Antibody Fv design against a DUF982 domain-containing protein

The binder covers a largely helical surface of a DUF982 domain-containing protein, together with a loop near the N-terminus and the short turn between two helices. Acidic and basic side chains lie among aliphatic ones across this surface. The target sequence may represent a single domain of the protein.

Target sequence: MLITHGISNHRILGADELAFLCQAFDAACLVNGDPSADAEVMAKAIIVTYERGVTNEKELVEGAILSASARRVDM

Starting Fv: VH: QVHLVQSGAEVKKPGASVKVSCKASGYTFTSRAMHWVRQAPGQRLEWMGWINLNNGDTRYSQKFQDRVTITRDTSASTAYMELSSLRSEDTAVYYCALDPYYSSEELDEIWGQGTMVTVSS VL: DIVMTQSPDSLAVSLGERATINCKSSQNLDEDGDGPDMIAWYQQKPGQPPKLLFYWASNRASGVPDRFSGSGSGTDFTLTISSLQAEDVAVYYCHQDYDFPSTFGGGTKVEIK

Structure prediction before any mutation:
């Protein structure tokens, strides 16, 4: 489920975009070290920040890690 | 340092248009979205619309849809908000603001200083 | 539209005491319950633009003092100032960015008692 809600216009992501976002997600999982517990929140964060104009892989990975940290504080 | 510098105060008559500029520096202009928010004197913040500075996509609050246009000039690192058919109720401070959901570890949302637009006859 | 209801509208607190500001959304800001909640908190002092305090409900923005904390999930969110200081007198806003259109709460004015 790549896109569910947001303030952006919904659009269909192309194959190259999906491959790039998958690459950022894989990198985030490697850095985070906890693939199952944080995977869904990180995937959502990558898509949300990409739709908001963030297109640099390093920034997408950093946002994913921060989203996982935010979720843990809420627990 | 990231800076958003807005154009100066404007005094307009009803029926006119205003175009507020927001120039970014110290930041890669296309790396995130920008919101436009206004605040009438003594009132709450009111969201007007948004632009994805990377691809130019916009969405506008339904209240403003027929009167607002948000654009960008990436070569000048500048965004614009134009509001047409002004009324006295449009008297407010108008802000540009970067989207807070940025991935940088130290990045804060950055707001411009605000542009006072006064609509009076 | 998602309505963000802040309470209280105004709050008077003695220096050094706890201030608690609540924000309730009319819809769940975390559809699957696994985050992140698309809500931010802003502080606005008179004559100034708003300043970001928290994003994703609990992520602290740079330069925000430790006495501030953001918490909550789903529909109920809280901004807490554990020990109010004079410079904390301001209006505080919550802001959802989960679904179009983006909406602000009505604000909570915090004053010294």
């Amino acid at each position: 489920m790549l896109i569910t809600h947001g303030i952006s216009n919904h659009r269909i992501l192309g194959a190259d975009e999906l491959a790039f976002l998958c690459q950022a997600f894989d990198a985030a999982c490697l850095v985070n070290g906890d693939p199952s517990a944080d995977a869904e929140v990180m995937a959502k964060a990558i898509i949300v920040t990409y739709e908001r104009g963030v297109t640099n892989e390093k920034e997408l990975v950093e946002g994913a890690i921060l989203s996982a940290s935010a979720r843990r504080v809420d627990m | 340092q990231v800076h958003l510098v807005q154009s100066g105060a404007e005094v307009k008559k009803p029926g006119a248009s205003v175009k507020v500029s927001c120039k970014a520096s110290g930041y890669t202009f296309t790396s995130r979205a920008m919101h436009w928010v206004r605040q009438a004197p003594g009132q709450r913040l009111e969201w007007m619309g948004w632009i994805n500075l990377n691809n130019g996509d916009t969405r506008y609050s339904q209240k403003f849809q027929d009167r607002v246009t948000i654009t960008r000039d990436t070569s000048a690192s500048t965004a614009y908000m134009e509001l047409s058919s002004l009324r006295s109720e449009d008297t407010a401070v108008y802000y540009c603001a970067l989207d807070p959901y940025y991935s940088s570890e130290e990045l804060d949302e950055i707001w411009g200083q605000g542009t006072m637009v006064t609509v009076s006859s | 539209d998602i309505v963000m209801t802040q309470s209280p509208d105004s709050l008077a607190v003695s220096l050094g005491e706890r201030a608690t500001i609540n924000c309730k959304s009319s819809q769940n800001l975390d559809e699957d319950g696994d985050g992140p909640d698309m809500i931010a908190w802003y502080q606005q002092k008179p004559g100034q633009p708003p300043k970001l305090l928290f994003y994703w409900a609990s992520n602290r923005a740079s330069g925000v003092p430790d006495r501030f904390s953001g918490s909550g999930s789903g529909t109920d969110f809280t901004l807490t100032i554990s020990s109010l200081q004079a410079e904390d007198v301001a209006v505080y806003y919550c802001h959802q960015d989960y679904d179009f259109p983006s909406t602000f709460g009505g604000g909570t004015k915090v004053e010294i008692k």

All structures and outcomes described here come from a structure prediction model, and none has been measured experimentally. Residues are numbered sequentially along each chain, not by an antibody scheme. Binder residues carry the prefix VH or VL, and unprefixed residues belong to the target. Each candidate is made from the working design, the best found up to that point, and is compared with it.

1. VL Y55F, a framework mutation, scores above the starting design and becomes the working design. The tyrosine only grazes target Leu66, whereas the phenylalanine rests against it, as VL Asn59 now does too. Removing the hydroxyl probably suits the ring better to this aliphatic neighbour, although a new salt bridge between VH Arg32 and target Glu59 may also contribute.

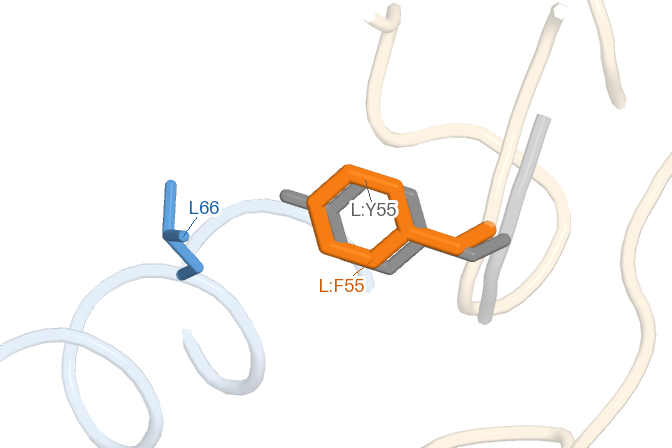
VL Y55F beside target Leu66, with the old side chain in gray, the new one in orange and target residues in blue. In every panel, a dashed line is a polar contact in that particular model; a bond that most other predictions lack is treated as absent in the text.

2. VH Y101S in CDR-H3 scores below the working design and is set aside. The tyrosine lies against target Arg52, while the serine hydrogen-bonds to Glu59 instead. The pose shifts, and VH Asp99 also loses its close packing with Arg52. An aromatic surface beside the arginine appears to be worth more than the new polar contact.

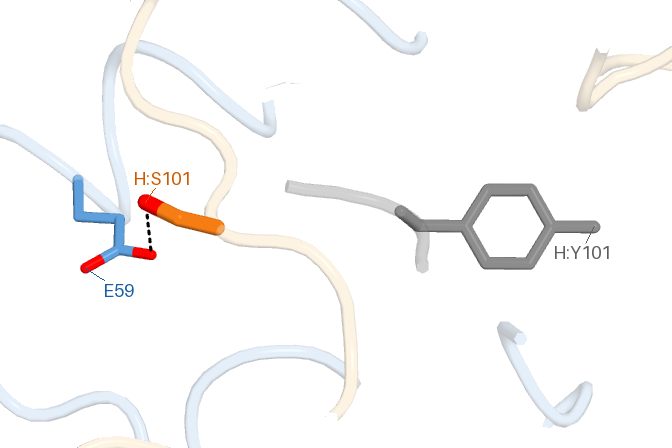
VH Y101S with target Glu59, the old binder superposed on the new pose.

3. With VH R59Q in CDR-H2, the candidate scores below the working design. The arginine hydrogen-bonds to the backbone of target Gly6, Ile7 and Ser8, but of these the glutamine holds only Ser8. VH Trp50 also loses its contact with Ser8. The reach and hydrogen-bond donors of arginine probably let it span the loop as a shorter amide cannot.

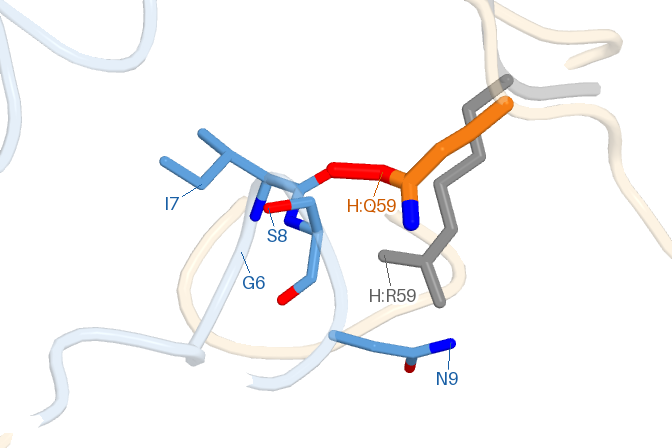
VH R59Q alongside target Gly6, Ile7, Ser8 and Asn9.

4. VL D97E in CDR-L3 scores far below the working design. The aspartate sits against target Arg52, forming a salt bridge and, through its own backbone, a hydrogen bond. The glutamate makes no lasting contact with the target, and VH Trp50 parts from Ile7. Since the charge is unchanged, the likely difficulty is fitting an extra methylene into this site.

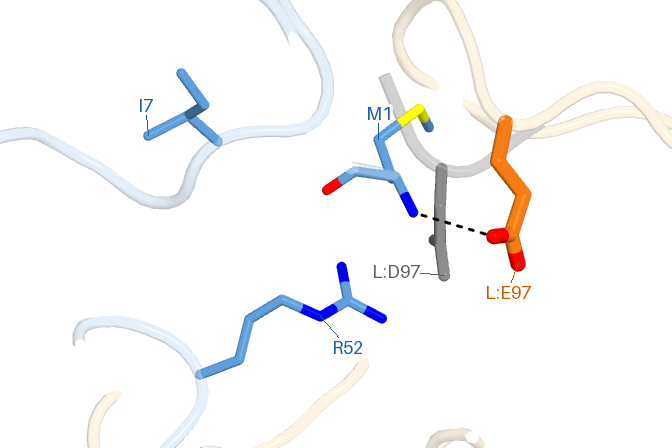
VL D97E with target Met1, Ile7 and Arg52.

5. The CDR-H1 mutation VH A33S gives a score below that of the working design. Serine keeps the alanine's packing and backbone hydrogen bond with target Arg52, and adds a side-chain bond to that residue's backbone. However, VH Arg59 loses its bonds to the backbone of target Gly6, Ile7 and Ser8. Accommodating the hydroxyl may cost more at this loop than it gains locally.

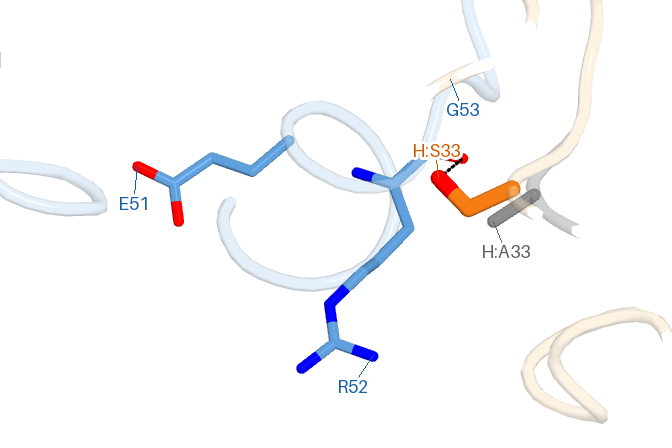
VH A33S near target Glu51, Arg52 and Gly53.

6. VL F100M in CDR-L3 scores below the working design. The phenylalanine only brushes target Gly6 and Ile7, and the methionine finds no consistent partner. Hydrogen bonds from VH Arg59 to the Gly6 and Ser8 backbone also disappear, suggesting that the rigid ring helps to position the target loop despite its slight direct contact.

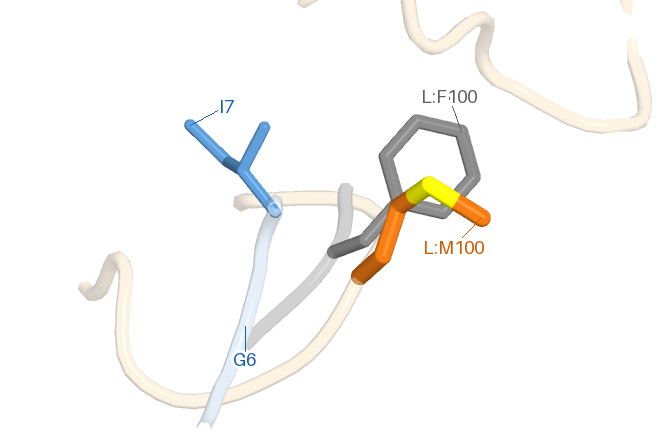
VL F100M with target Gly6 and Ile7.

7. A candidate carrying VL G33K in CDR-L1 scores about level with the working design and is not adopted. Both residues hydrogen-bond to target Arg71 through their backbone, and the lysine side chain adds no contact. Elsewhere, gains between VH Arg59 and target Ile7 and Asn9 may offset packing lost along the helices.

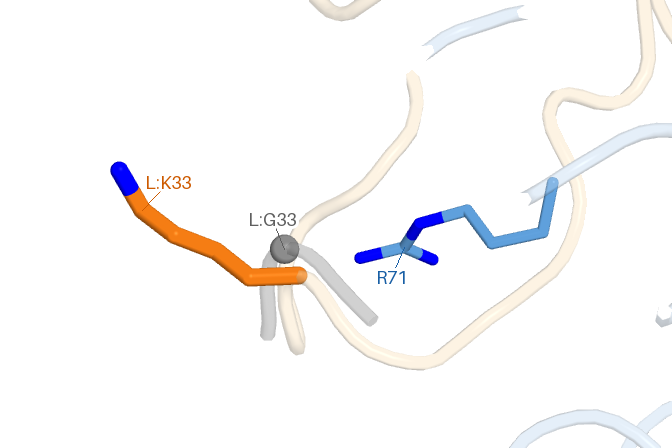
VL G33K beside target Arg71.

8. VL D37K, also in CDR-L1, scores above the working design and is carried forward. The aspartate lies close to the like charge of target Asp74, whereas the lysine hydrogen-bonds to the backbone of Ala70. Relief of repulsion is a plausible explanation. New contacts also form between VH Ser104 and target Glu59, and between VL Glu31 and target Lys44, although the VH Arg32 salt bridge is lost.

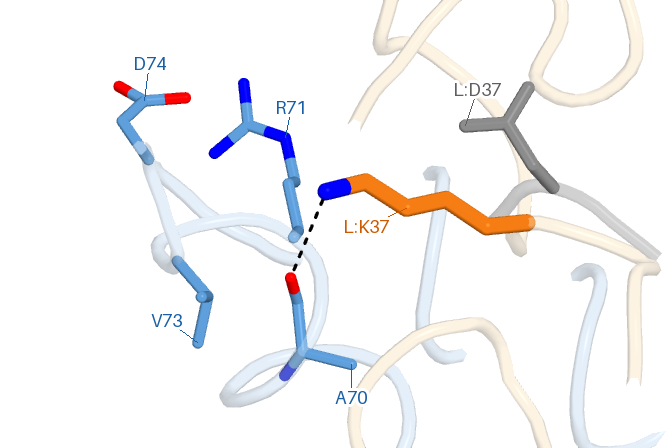
VL D37K with target Ala70, Arg71, Val73 and Asp74.

9. Adding VL N59V in CDR-L2 lifts the score above the working design, which now becomes VL D37K+Y55F+N59V. Asparagine and valine both lie against target Leu66, and VL Phe55 loses its packing with that residue. The contacts alone do not explain the gain, but a nonpolar side chain may be a better partner for leucine than an amide is.

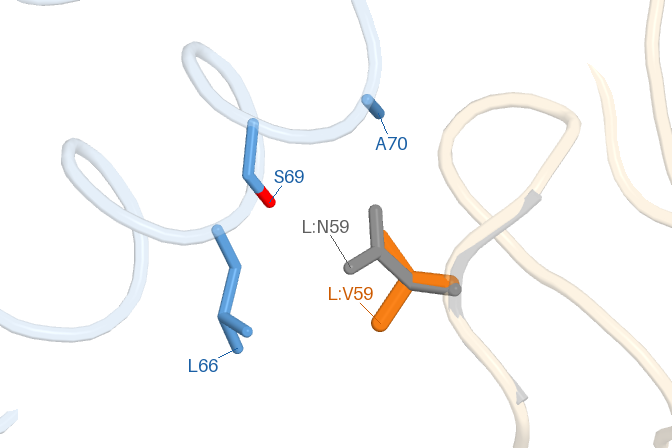
VL N59V near target Leu66, Ser69 and Ala70.

10. VL G33D in CDR-L1 scores below the working design. Its backbone hydrogen bond to target Arg71 survives, but VL Glu31 loses a salt bridge with Lys44 and VL Lys37 loses its bond to Ala70. Because lysine is tolerated here in the earlier background, the cause is probably the extra carboxylate in an already acidic loop more than the loss of glycine.

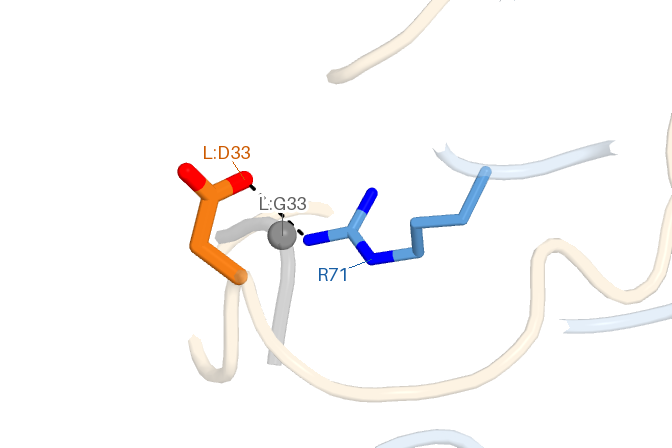
VL G33D beside target Arg71.

11. With VL E31D in CDR-L1, the score is essentially unchanged, and the working design keeps its glutamate. The shorter aspartate preserves the salt bridge with target Lys44, trading packing against that lysine for a hydrogen bond to His5. Unlike VL position 97, this site seems to accept an acid of either length.

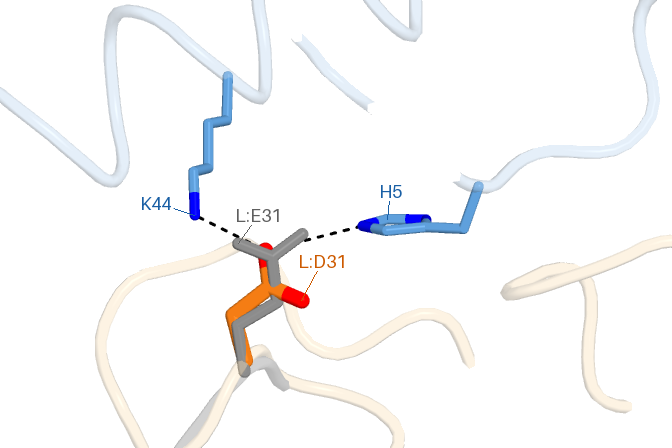
VL E31D with target His5 and Lys44.

12. VL S102G in CDR-L3 puts the candidate's score far below the working design. The serine has only marginal contact with target Ile7, and the glycine has none that persists. The losses extend to the other chain, where VH Trp50 leaves target Ile7 and Ser8 and VH Asn52 no longer bonds to the Glu51 backbone. A more flexible CDR-L3 may give poorer support to these neighbours.

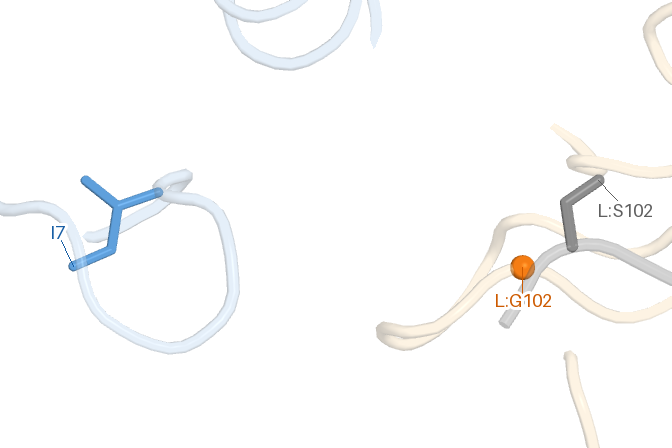
VL S102G near target Ile7.

13. VL K37Y in CDR-L1 scores below the working design. There the lysine forms a salt bridge with target Asp74 as well as its bond to Ala70, whereas the tyrosine scarcely reaches Asp74. VH Tyr102 also loses its packing against target Glu62, Gly63 and Leu66. Taken with the aspartate result, this suggests that positive charge is useful here, beyond the simple removal of an acid.

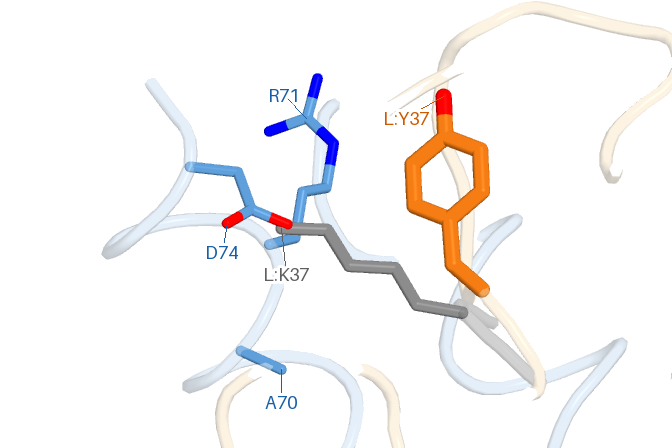
VL K37Y with target Ala70, Arg71 and Asp74.

14. The candidate with VL V59K in CDR-L2 scores below the working design. Like valine, the lysine contacts target Leu66, but VH Tyr102 loses its hold on Glu62 and Gly63. The link to this loss is unclear. That valine outscores both asparagine and lysine is nevertheless consistent with a preference for a compact hydrophobic side chain.

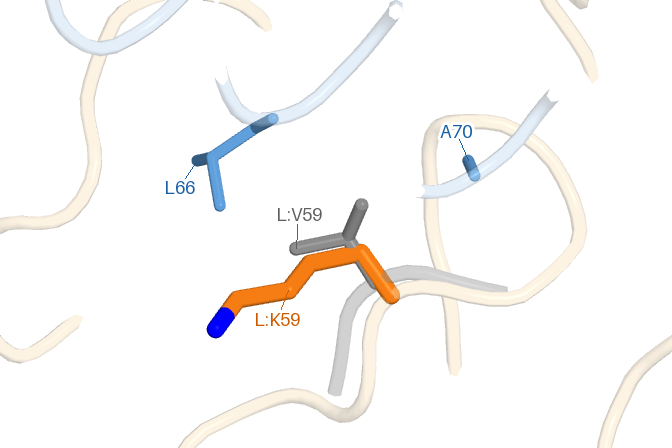
VL V59K near target Leu66 and Ala70.

15. VH H35S in CDR-H1 scores far below the working design. The histidine touches target Ile7 and Arg52 only lightly, and the serine has no stable contact. VH Trp50, VH Thr58 and VH Arg59 lose interactions with target Ser8, Asn9 and Ile7, respectively. The imidazole probably fills space that supports these residues, a role for which serine would be too small.

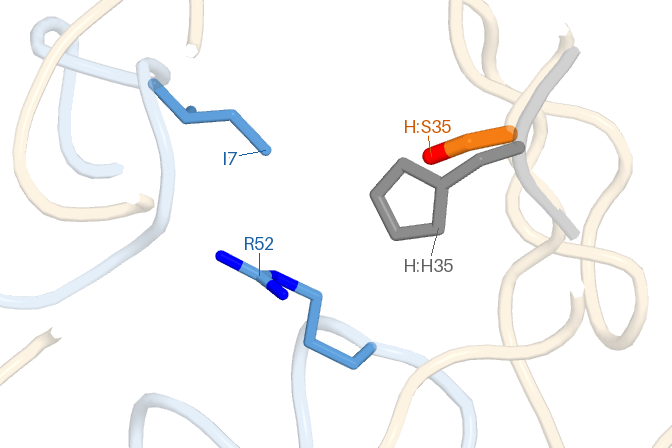
VH H35S with target Ile7 and Arg52.

16. VH A33S, now made on the VL D37K+Y55F+N59V background, scores far below the working design. Serine again keeps the backbone hydrogen bond and adds its own to the backbone of target Arg52, but here it loses the alanine's packing. VH Trp50 parts from target Ile7 and Ser8, and VH Thr58 from Asn9. In both backgrounds, therefore, the hydroxyl appears to disturb the fit against the N-terminal loop.

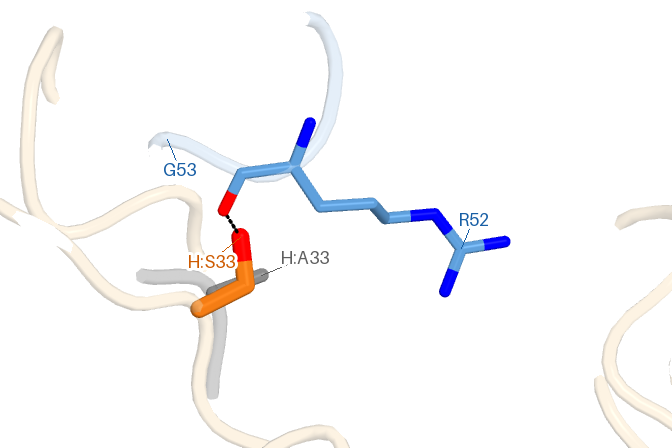
VH A33S beside target Arg52 and Gly53.

The best design overall is candidate 9, VL D37K+Y55F+N59V, with VH unchanged. It scores far above the starting design, and its interface is predicted with confidence.

Final Fv: VH: QVHLVQSGAEVKKPGASVKVSCKASGYTFTSRAMHWVRQAPGQRLEWMGWINLNNGDTRYSQKFQDRVTITRDTSASTAYMELSSLRSEDTAVYYCALDPYYSSEELDEIWGQGTMVTVSS VL: DIVMTQSPDSLAVSLGERATINCKSSQNLDEDGDGPKMIAWYQQKPGQPPKLLFFWASVRASGVPDRFSGSGSGTDFTLTISSLQAEDVAVYYCHQDYDFPSTFGGGTKVEIK

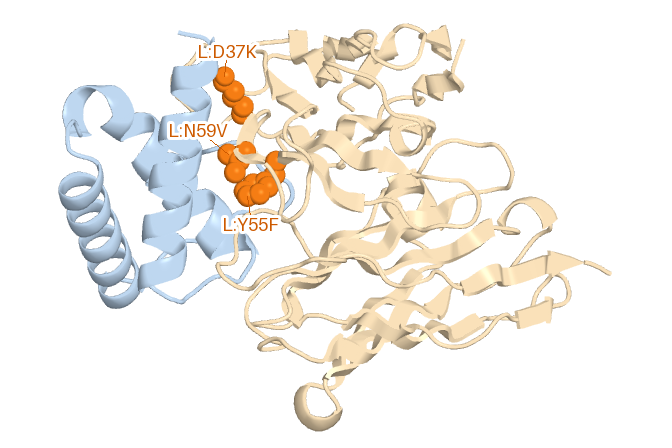
The final complex, with the target in pale blue, the binder in pale orange and side chains that differ from the start as orange spheres.

The predictions favor a binder that fits closely around target Arg52. VL Asp97 and VH Asp99 supply salt bridges, VH Tyr101 and VH Trp50 supply aromatic surfaces, and VH Ala33 offers a small nonpolar side chain and a backbone hydrogen bond. The target loop from His5 to Asn9 is held by VH Trp50, the long side chain of VH Arg59 and backbone bonds from CDR-L3. VH His35, VL Phe100 and VL Ser102 appear to support this arrangement, so slight direct contact is a poor reason to replace a residue.

Along the helices, the predictions favor hydrophobic side chains near target Leu66, namely VL Phe55 and VL Val59, and complementary charges: lysine at VL 37 facing Asp74, and either acid at VL 31 facing Lys44. VH Tyr102 to Ser104 cover the region around target Glu59 and Glu62, though no candidate tests them directly. For predicted binding, the changes to avoid are a longer acid at VL 97, a hydroxyl at VH 33, an acid at VL 33 or 37, a polar side chain at VL 59, and smaller or more flexible residues where the binder surrounds Arg52 and the N-terminal loop.